# Nanobody mutants against a Polaribacter T9SS type A sorting domain-containing protein

Target, the Polaribacter T9SS type A sorting domain-containing protein (possibly a single domain of it): MSTYTNVYADNKNNQIVISKNNDVEINNIALFNILGKKVILWNIKEQKSDYQLDIYKQLPTGVYIVKVNTDKGNINKKVLIE

Starting nanobody, numbered sequentially along the chain: QVQLVESGGGLVQAGGSLRLSCAVSGRIDDTYAMGWFRQAPGKEREFVATIFWGRDNTLYADSVKGRFTISRDTAKNMVFLQMNSLKIEDTALYYCAVRNLNYAYYGNRPEGYDYWGQGTQVTVSS

Predicted starting complex, target first:
């Protein structure tokens, strides 16, 4: 496997976790509610293989979309935030 | 710009308690988290505890869990570290620090924090 980007919710730590390999550069990450409204935008200071994204707003329990904007296009992942 | 001033350090016997305070000046809002770090002589600065400014989301280093409590008073622009059951190995210079939650980060490392206080010395004697 030469390229991957993994995205999931870590509800215990109130975070979104991202893992990737070196073939992908992340420009930013955004969290959308089911109505399509952007609720959080995270910026990147430097490229790493792993990121922790703090969910610093009080959000209703439900399904959200994580959009990872990369140099290879966007990755959209459904996550359950509790 | 954010400025941080720690106070409350001092000499205390092992098993004792101490409360550190950090006065925060400047613009700070719900997009920030506060942290406490410490540095013993000859060692690297290590994470102690963090709290979100906008909500009571906390995290502690394993070495201080159950003994230390971080808190904040947003009306007074203050952050606190209540230290109970102090041990000799807790002796260090304690720093208050602030990071921006609008950036992705990769752990509780000093490089992720944007503003720092001068530190306050805690010395635990036997």
């Amino acid at each position: 496997m030469s390229t991957y980007t993994n995205v999931y919710a870590d509800n215990k730590n109130n975070q979104i976790v991202i893992s990737k390999n070196n073939d992908v550069e992340i420009n930013n990450i955004a969290l959308f509610n089911i109505l399509g409204k952007k609720v959080i935008l995270w910026n990147i200071k430097e490229q790493k293989s792993d990121y922790q994204l703090d969910i610093y707003k009080q959000l209703p329990t439900g399904v959200y979309i994580v959009k990872v904007n990369t140099d290879k296009g966007n990755i959209n992942k459904k996550v359950l935030i509790e | 710009q954010v400025q941080l001033v720690e106070s409350g350090g001092g000499l205390v016997q092992a098993g004792g308690s101490l409360r550190l305070s950090c006065a925060v000046s400047g613009r700070i809002d719900d997009t920030y988290a506060m942290g406490w770090f410490r540095q013993a002589p000859g060692k690297e600065r290590e994470f102690v505890a963090t709290i979100f400014w906008g909500r009571d989301n906390t995290l502690y280093a394993d070495s201080v869990k159950g003994r230390f409590t971080i808190s904040r008073d947003t009306a007074k622009n203050m952050v606190f570290l209540q230290m109970n059951s102090l041990k000799i190995e807790d002796t260090a210079l304690y720093y208050c620090a602030v990071r921006n939650l609008n950036y992705a980060y990769y752990g509780n490392r000093p490089e992720g924090y944007d503003y720092w206080g001068q530190g306050t010395q805690v010395t635990v004697s036997s």

All structures and outcomes here are a model's predictions, and none has been measured.

Mutant 1. R99H/N102F changes CDR3 of the starting nanobody, the current lead. Arg99 forms a salt bridge with target Asp54, while Asn102 pairs its backbone with target Asn43 and hydrogen-bonds to and rests against target Tyr56. Computed binding goes down sharply. The model cannot place the mutant reliably. A mostly neutral histidine probably cannot replace the salt bridge, and phenylalanine may be too bulky at 102.

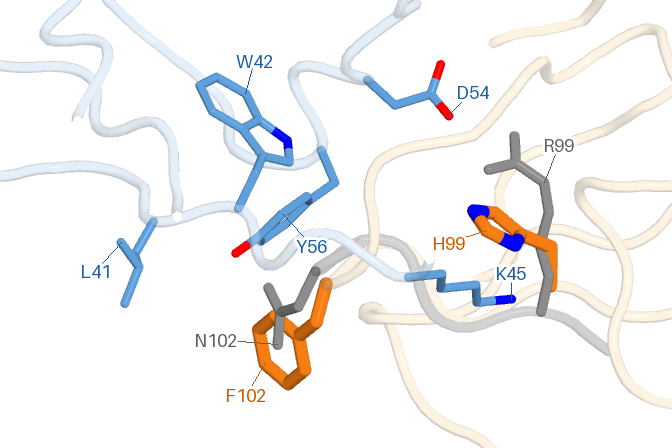
R99H/N102F near target Trp42, Asp54 and Tyr56, with old side chains gray, new ones orange and target residues blue. In every panel, a dashed line is a polar contact in that particular model; only those that persist from model to model count as bonds in the text.

Mutant 2. A104S/Y106S alters Ala104, which shares a backbone hydrogen bond with target Asn43 and touches target Tyr51, and Tyr106, which lies against target Glu46 and Lys48. This mutant is far less likely to bind, by the model, and is dropped. No dependable pose emerges. Serine may be too polar for the spot beside Tyr51, or too short to reach the target from 106.

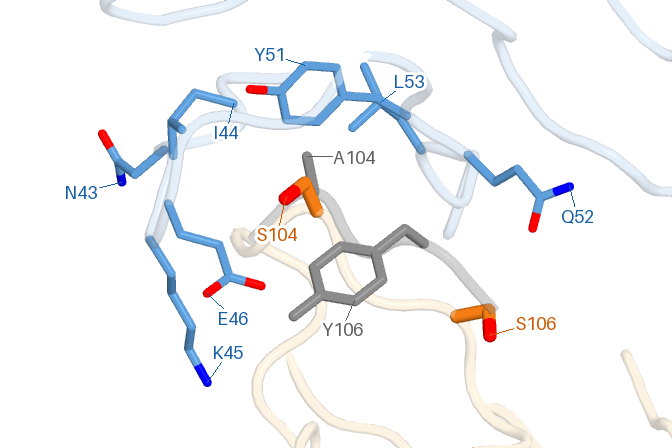
A104S/Y106S with target Asn43, Glu46 and Tyr51.

Mutant 3. R55E/R99S replaces two arginines. Arg55 in CDR2 hydrogen-bonds to target Gln58 and the backbone of target Ile55 and Lys57, and leans on target Tyr56; Arg99 pairs with target Asp54. The modelled interface deteriorates badly, so the lead stands. With the pose uncertain, the cause can only be inferred: serine cannot make the salt bridge, and glutamate cannot donate hydrogen bonds to backbone carbonyls.

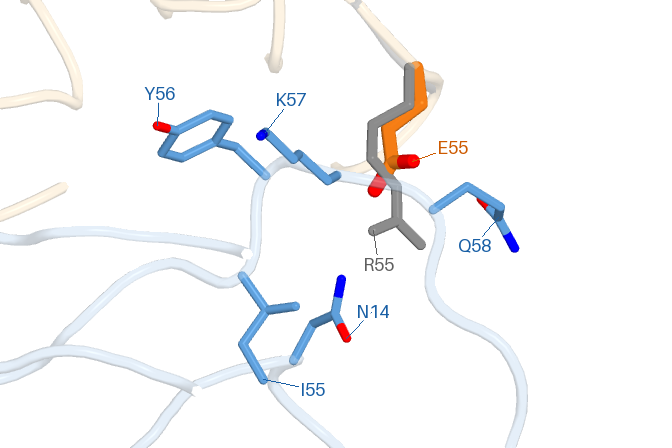
R55E, laid onto the lead's pose, with target Ile55, Tyr56, Lys57 and Gln58.

Mutant 4. T31F/Y103H changes Thr31 in CDR1, which touches target Tyr56, and Tyr103 in CDR3, which lies on target Asn43 and Lys45. A steep fall in computed binding rules the pair out. There is no trustworthy pose to inspect. Phenylalanine might crowd Tyr56, which several binder residues already surround, and histidine offers less surface than tyrosine.

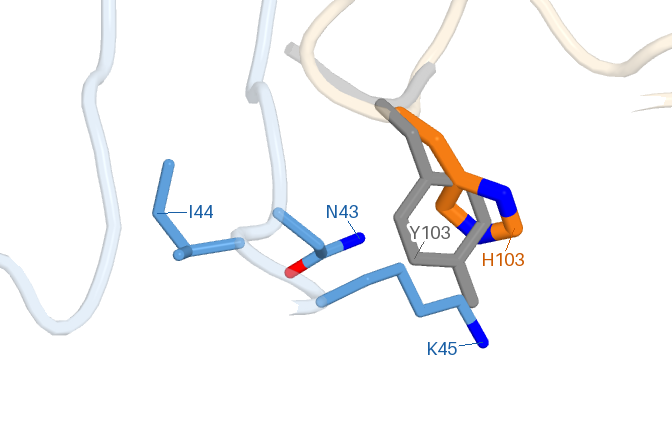
Y103H beside target Asn43, Ile44 and Lys45.

Mutant 5. G107P/R109T lies further along CDR3. The backbone of Gly107 hydrogen-bonds to target Gln52, and Arg109 has no lasting contact with the target. By the model, the mutant is much less likely to bind than the lead, which is kept. Pro107 only grazes target Gln15 and Gln52, and Thr109 makes no steady contact either. Binder Tyr106 now meets Gln52, but binder Tyr105 loses its backbone bond to that residue. Proline, rigid and lacking an amide hydrogen, may distort the loop.

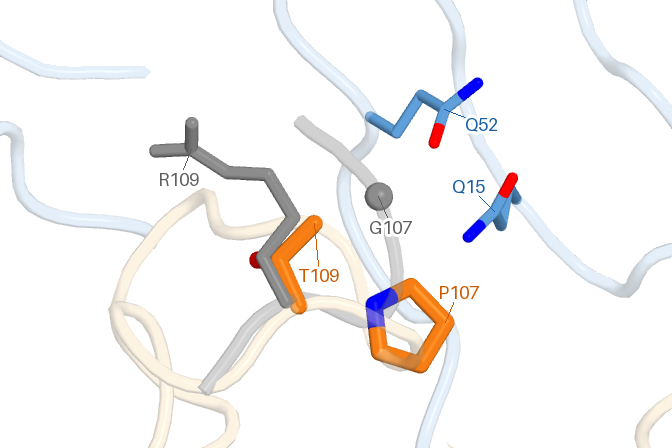
G107P/R109T near target Gln15 and Gln52, with the old binder laid onto the new pose.

Mutant 6. T31V/Y103E again alters Thr31, next to target Tyr56, and Tyr103, on target Asn43 and Lys45. Computed binding drops a long way, and neither mutation is kept. The model settles on no convincing pose. Valine is close to threonine in size and glutamate could pair with Lys45, so the expected contacts do not explain a loss this large.

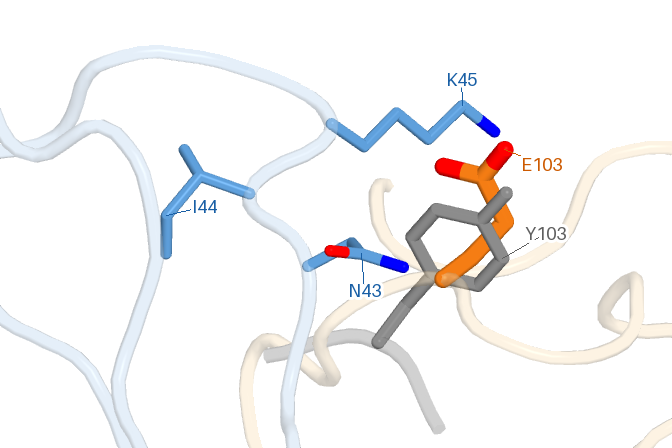
Y103E with target Asn43, Ile44 and Lys45.

Mutant 7. Y103H/Y105V replaces Tyr103, on target Asn43 and Lys45, and Tyr105, which both covers target Gln52 and pairs backbones with it. The modelled interface deteriorates, leaving the lead unchanged. His103 holds on to Lys45 but not Asn43, while Val105 retains both interactions with Gln52. The smaller side chains probably bury less surface. Since a pose survives here, Y103H alone is unlikely to explain mutant 4.

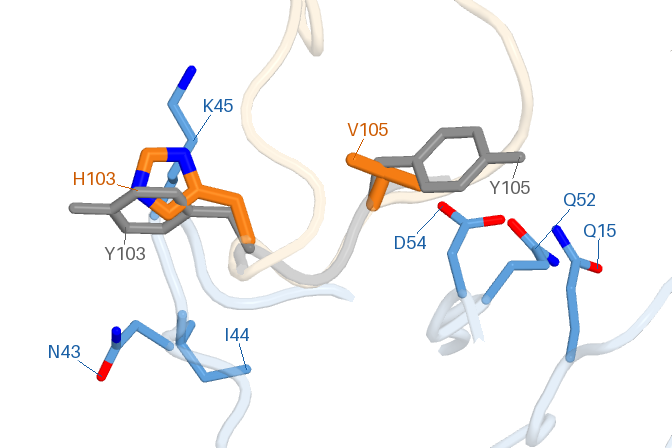
Y103H/Y105V with target Asn43, Lys45, Gln52 and Asp54.

Mutant 8. L101A/Y106N shortens Leu101, which sits against target Asp54 and Tyr56, and Tyr106, against target Glu46 and Lys48. The model rates this mutant less likely to bind, and it is set aside. Ala101 still touches both partners and adds a backbone hydrogen bond to target Trp42, but Asn106 merely brushes target Lys48, Asp50 and Gln52. Thinner packing at either position may outweigh the added bond.

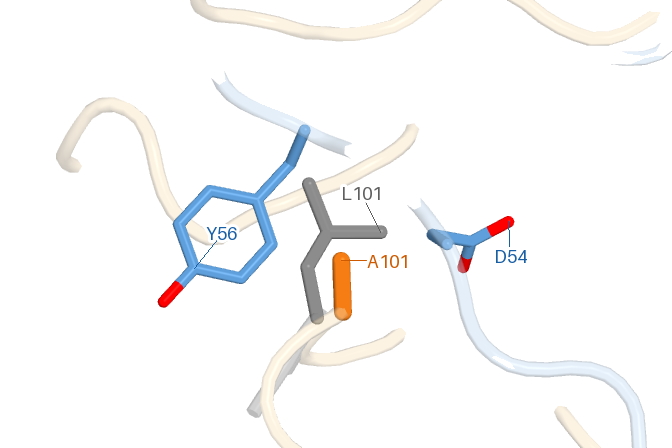
L101A next to target Asp54 and Tyr56.

Mutant 9. N57S/Y106W changes Asn57 in CDR2, which scarcely reaches target Asn13 and Asn14, and Tyr106, on target Glu46 and Lys48. Computed binding is essentially level, so the lead stays. Ser57 hydrogen-bonds to target Asn14, which binder Arg55 now also bonds to and touches. Trp106 lies on target Lys48 and Asp50. Position 106 seems to accept another large side chain, although the added contacts bring no net gain.

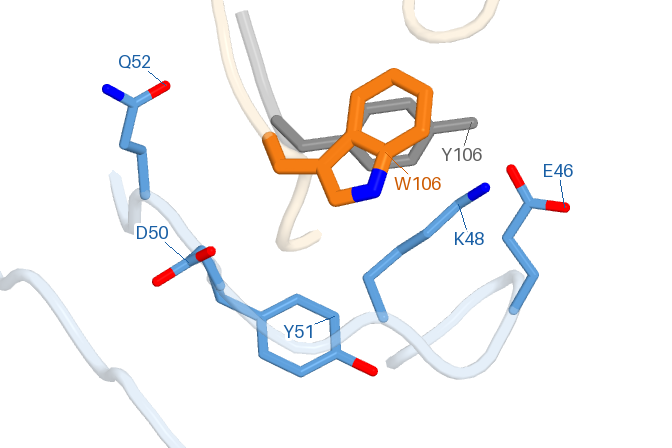
Y106W among target Glu46, Lys48 and Asp50.

Mutant 10. Y103F/Y105H removes the hydroxyl from Tyr103, on target Asn43 and Lys45, and puts a smaller ring in place of Tyr105, the partner of target Gln52. The modelled interface improves, and this mutant becomes the current lead. Phe103 keeps both contacts, suggesting that the hydroxyl is dispensable. His105 preserves the backbone pairing and packing with Gln52 and adds a hydrogen bond to target Asp54. That bond may help, though the two mutations are not tested separately.

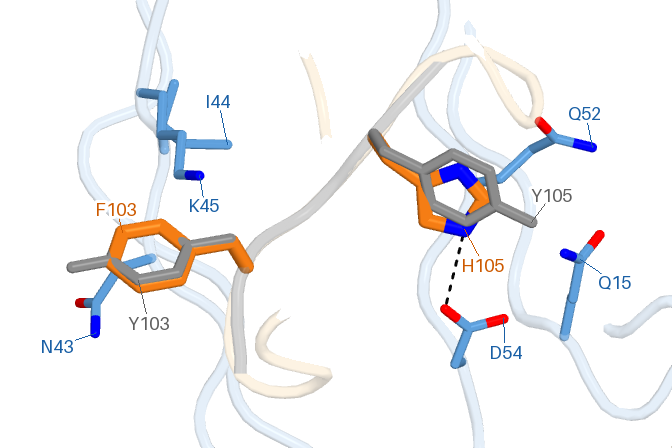
Y103F/Y105H with target Asn43, Lys45, Gln52 and Asp54.

Mutant 11. R55Y/Y106R is made on the new lead. Here Arg55 stretches along target Tyr56, Lys57 and Gln58, hydrogen-bonding to Gln58 and the backbone of target Ile55 and Lys57, while Tyr106 rests on target Asp50. Computed binding goes up, and both mutations are carried forward. Tyr55 keeps the packing and the bond to Ile55. Arg106 forms a salt bridge with Asp50 and lies against target Lys48 despite their like charges. The gain could come from that bridge or from having an uncharged ring beside Lys57.

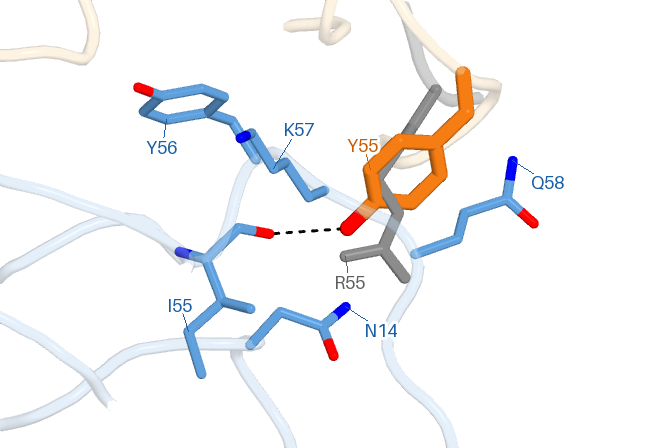
R55Y along target Ile55, Tyr56, Lys57 and Gln58.

Mutant 12. F52L/F103L turns two rings into leucines: Phe52 in CDR2, against target Asp54 and Tyr56, and Phe103, against target Asn43 and Lys45. The result is far less likely to bind, by the model, and the lead is retained. No reliable pose is found. Leucine is also hydrophobic, so the loss may reflect a need for a flat ring at one or both sites.

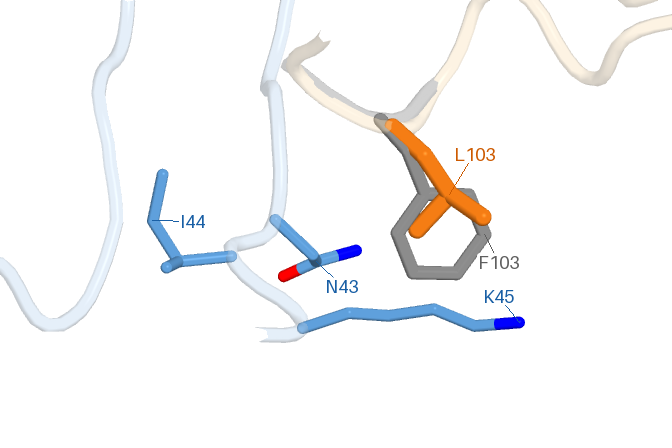
F103L beside target Asn43, Ile44 and Lys45.

Mutant 13. F52V/Y55E alters Phe52, on target Asp54 and Tyr56, and Tyr55, which bonds to the target's Ile55 backbone and covers its Tyr56, Lys57 and Gln58. Computed binding falls heavily, and the pair is discarded. Val52 hardly reaches Tyr56, and Glu55 only skims the residues that tyrosine covered. Binder Asn57 loses a hydrogen bond to target Asn14, and binder Asn102 stops packing against Tyr56. Removing both rings seems to loosen the whole grip around Tyr56.

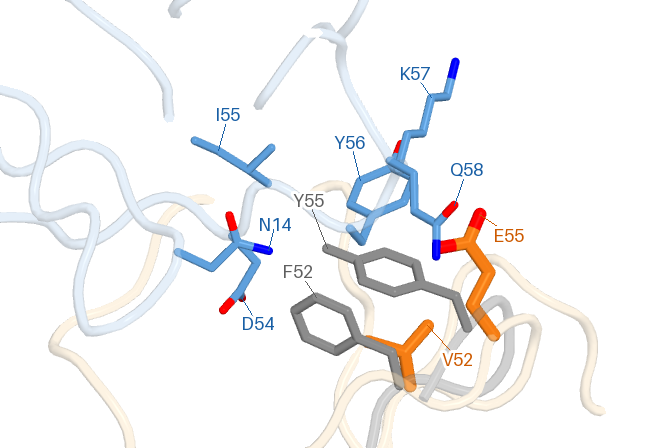
F52V/Y55E with target Asp54, Tyr56, Lys57 and Gln58.

Mutant 14. F52W/H105Y enlarges Phe52, on target Asp54 and Tyr56, and restores tyrosine in place of His105, which pairs with target Gln52 and hydrogen-bonds to Asp54. The modelled interface deteriorates greatly; the lead holds. Trp52 additionally touches target Asn14 and Ile55, and Tyr105 keeps histidine's interactions while adding a hydrogen bond to target Gln15. Binder Arg106 gains packing on target Asp50, and binder Tyr55 loses target Lys57. These mostly added contacts do not explain the drop, though tryptophan may strain the fit.

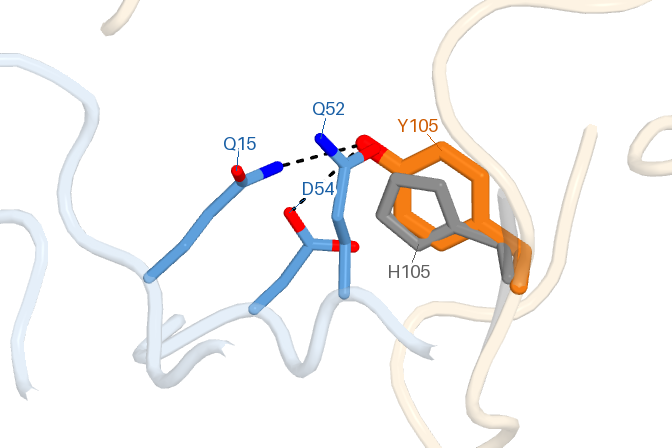
H105Y with target Gln15, Gln52 and Asp54.

Mutant 15. F52W/A104W puts tryptophan in place of Phe52, on target Asp54 and Tyr56, and of Ala104, which bonds to the target's Asn43 backbone and touches its Tyr51. The model finds this mutant much less likely to bind, so it goes no further. Its placement on the target is uncertain. The space at 104 is probably too small for tryptophan, but F52W also features in the previous loss and could be responsible.

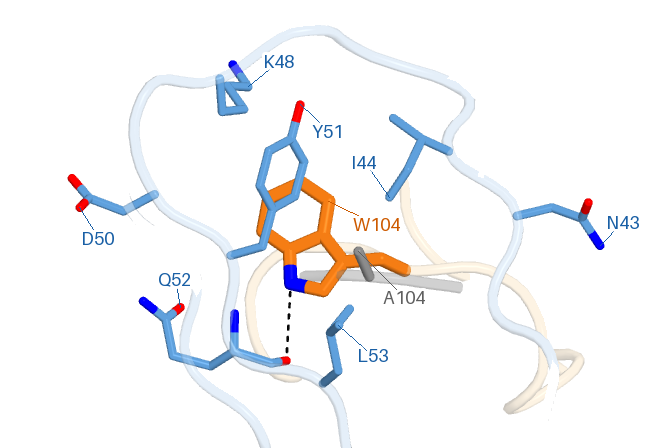
A104W among target Asn43, Ile44, Tyr51 and Leu53.

Mutant 16. N102V/A104P changes two residues that pair backbones with target Asn43. Asn102 also hydrogen-bonds to and touches target Tyr56, and Ala104 touches target Tyr51. Computed binding rises, making this the current lead. Val102 keeps its backbone bond and packs against target Trp42, Asn43 and Tyr56. Pro104 gives up its backbone bond but nestles against target Ile44, Tyr51 and Leu53. Elsewhere, binder Asn57 and His105 lose their hydrogen bonds to target Asn14 and Asp54, and binder Arg106 no longer packs on target Lys48. Compact nonpolar side chains apparently more than repay these losses, and proline may also stiffen the loop usefully.

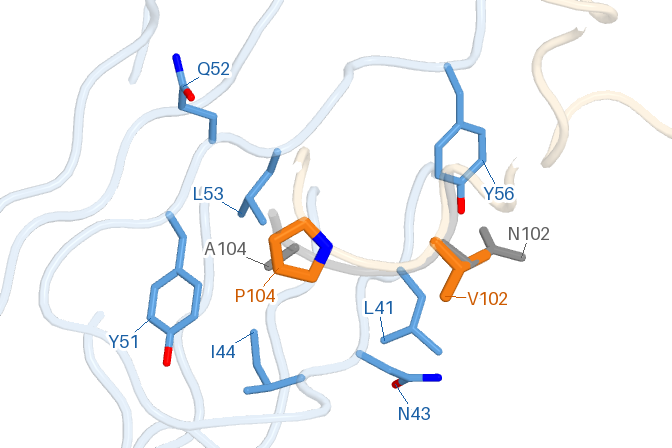
N102V/A104P with target Asn43, Ile44, Tyr51, Leu53 and Tyr56.

Mutant 17. F103E/H105Y replaces Phe103, on target Asn43 and Lys45, and His105, which now pairs backbones with target Gln52 and lies on it and on target Asp54. The modelled interface is about as good as before, and the lead is not replaced. Glu103 trades the Asn43 contact for a salt bridge with Lys45, while Tyr105 keeps only Gln52. The charge pair may offset the lost packing. Both residues are tolerated here, which casts some suspicion on their partner mutations in mutants 6 and 14, though the backgrounds differ.

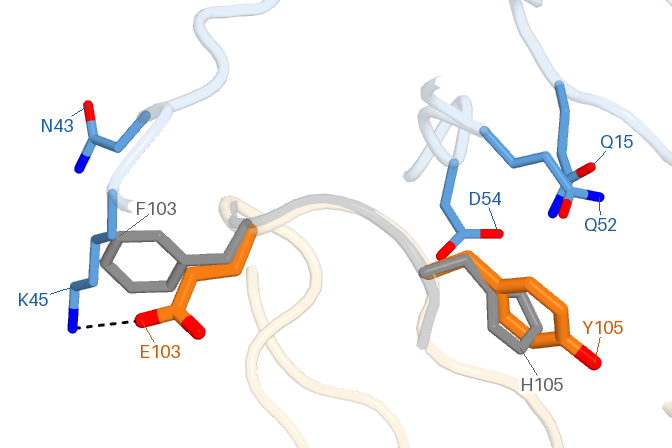
F103E/H105Y with target Asn43, Lys45, Gln52 and Asp54.

Mutant 18. L101W/F103Y enlarges Leu101, against target Asp54 and Tyr56, and returns the hydroxyl to Phe103, on target Asn43 and Lys45. Computed binding goes down steeply, and the lead remains. The model gives no credible pose. Since the starting nanobody accommodates Tyr103, crowding by Trp101 is the likelier cause.

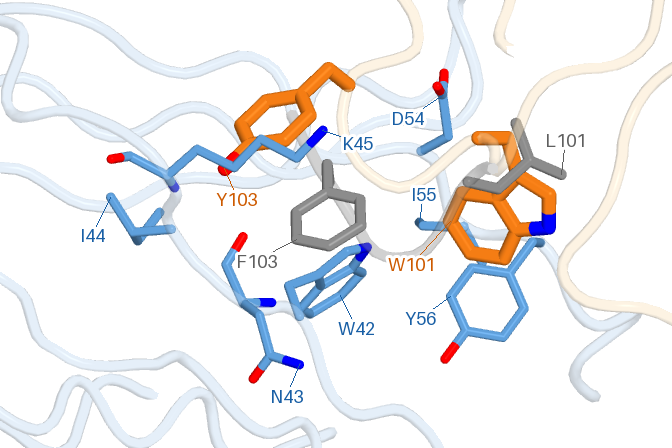
L101W/F103Y, laid onto the lead's pose, with target Asn43, Lys45, Asp54 and Tyr56.

The best design overall is mutant 16, which carries R55Y/N102V/Y103F/A104P/Y105H/Y106R. Its interface is confidently modelled, and its predicted binding is far better than that of the starting nanobody.

Final sequence: QVQLVESGGGLVQAGGSLRLSCAVSGRIDDTYAMGWFRQAPGKEREFVATIFWGYDNTLYADSVKGRFTISRDTAKNMVFLQMNSLKIEDTALYYCAVRNLVFPHRGNRPEGYDYWGQGTQVTVSS

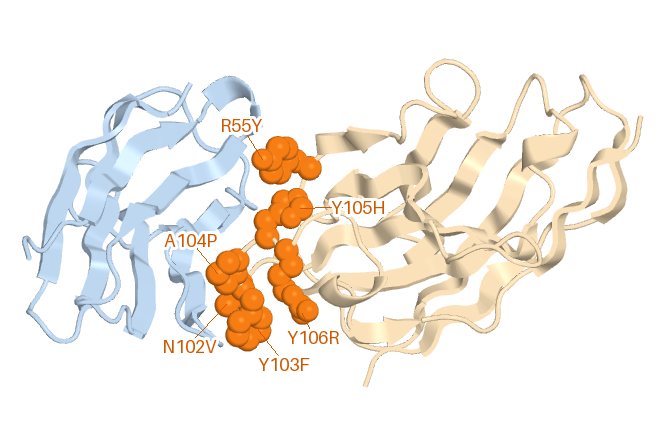
The whole final complex, with the target pale blue, the binder pale orange and side chains that differ from the start as orange spheres.

The predictions favor a binder whose CDR3 pairs backbones with target Asn43 and Gln52, through positions 102 and 105, and which surrounds target Tyr56 with Thr31, Phe52, Tyr55, Leu101 and Val102. Compact nonpolar side chains suit 102 and 104, where valine and proline reach the target's Trp42, Ile44, Tyr51 and Leu53. Position 99 does best as arginine, paired with target Asp54, position 52 as phenylalanine, and position 55 as a tyrosine that can bond to the target's backbone.

There is more latitude at 103, where phenylalanine or, in the final background, glutamate meets target Lys45, and at 105, which takes histidine or tyrosine. Position 106 appears to prefer a large side chain, although Arg106 ends up near the like charge of target Lys48 with no steady salt bridge.

The model disfavors mutants that replace Thr31, Phe52 or Arg99, or that carry glutamate at 55, large rings at 101, 102 or 104, short polar residues at 106, or proline at 107. Every mutant changes two residues at once, so these single-position preferences remain inferences.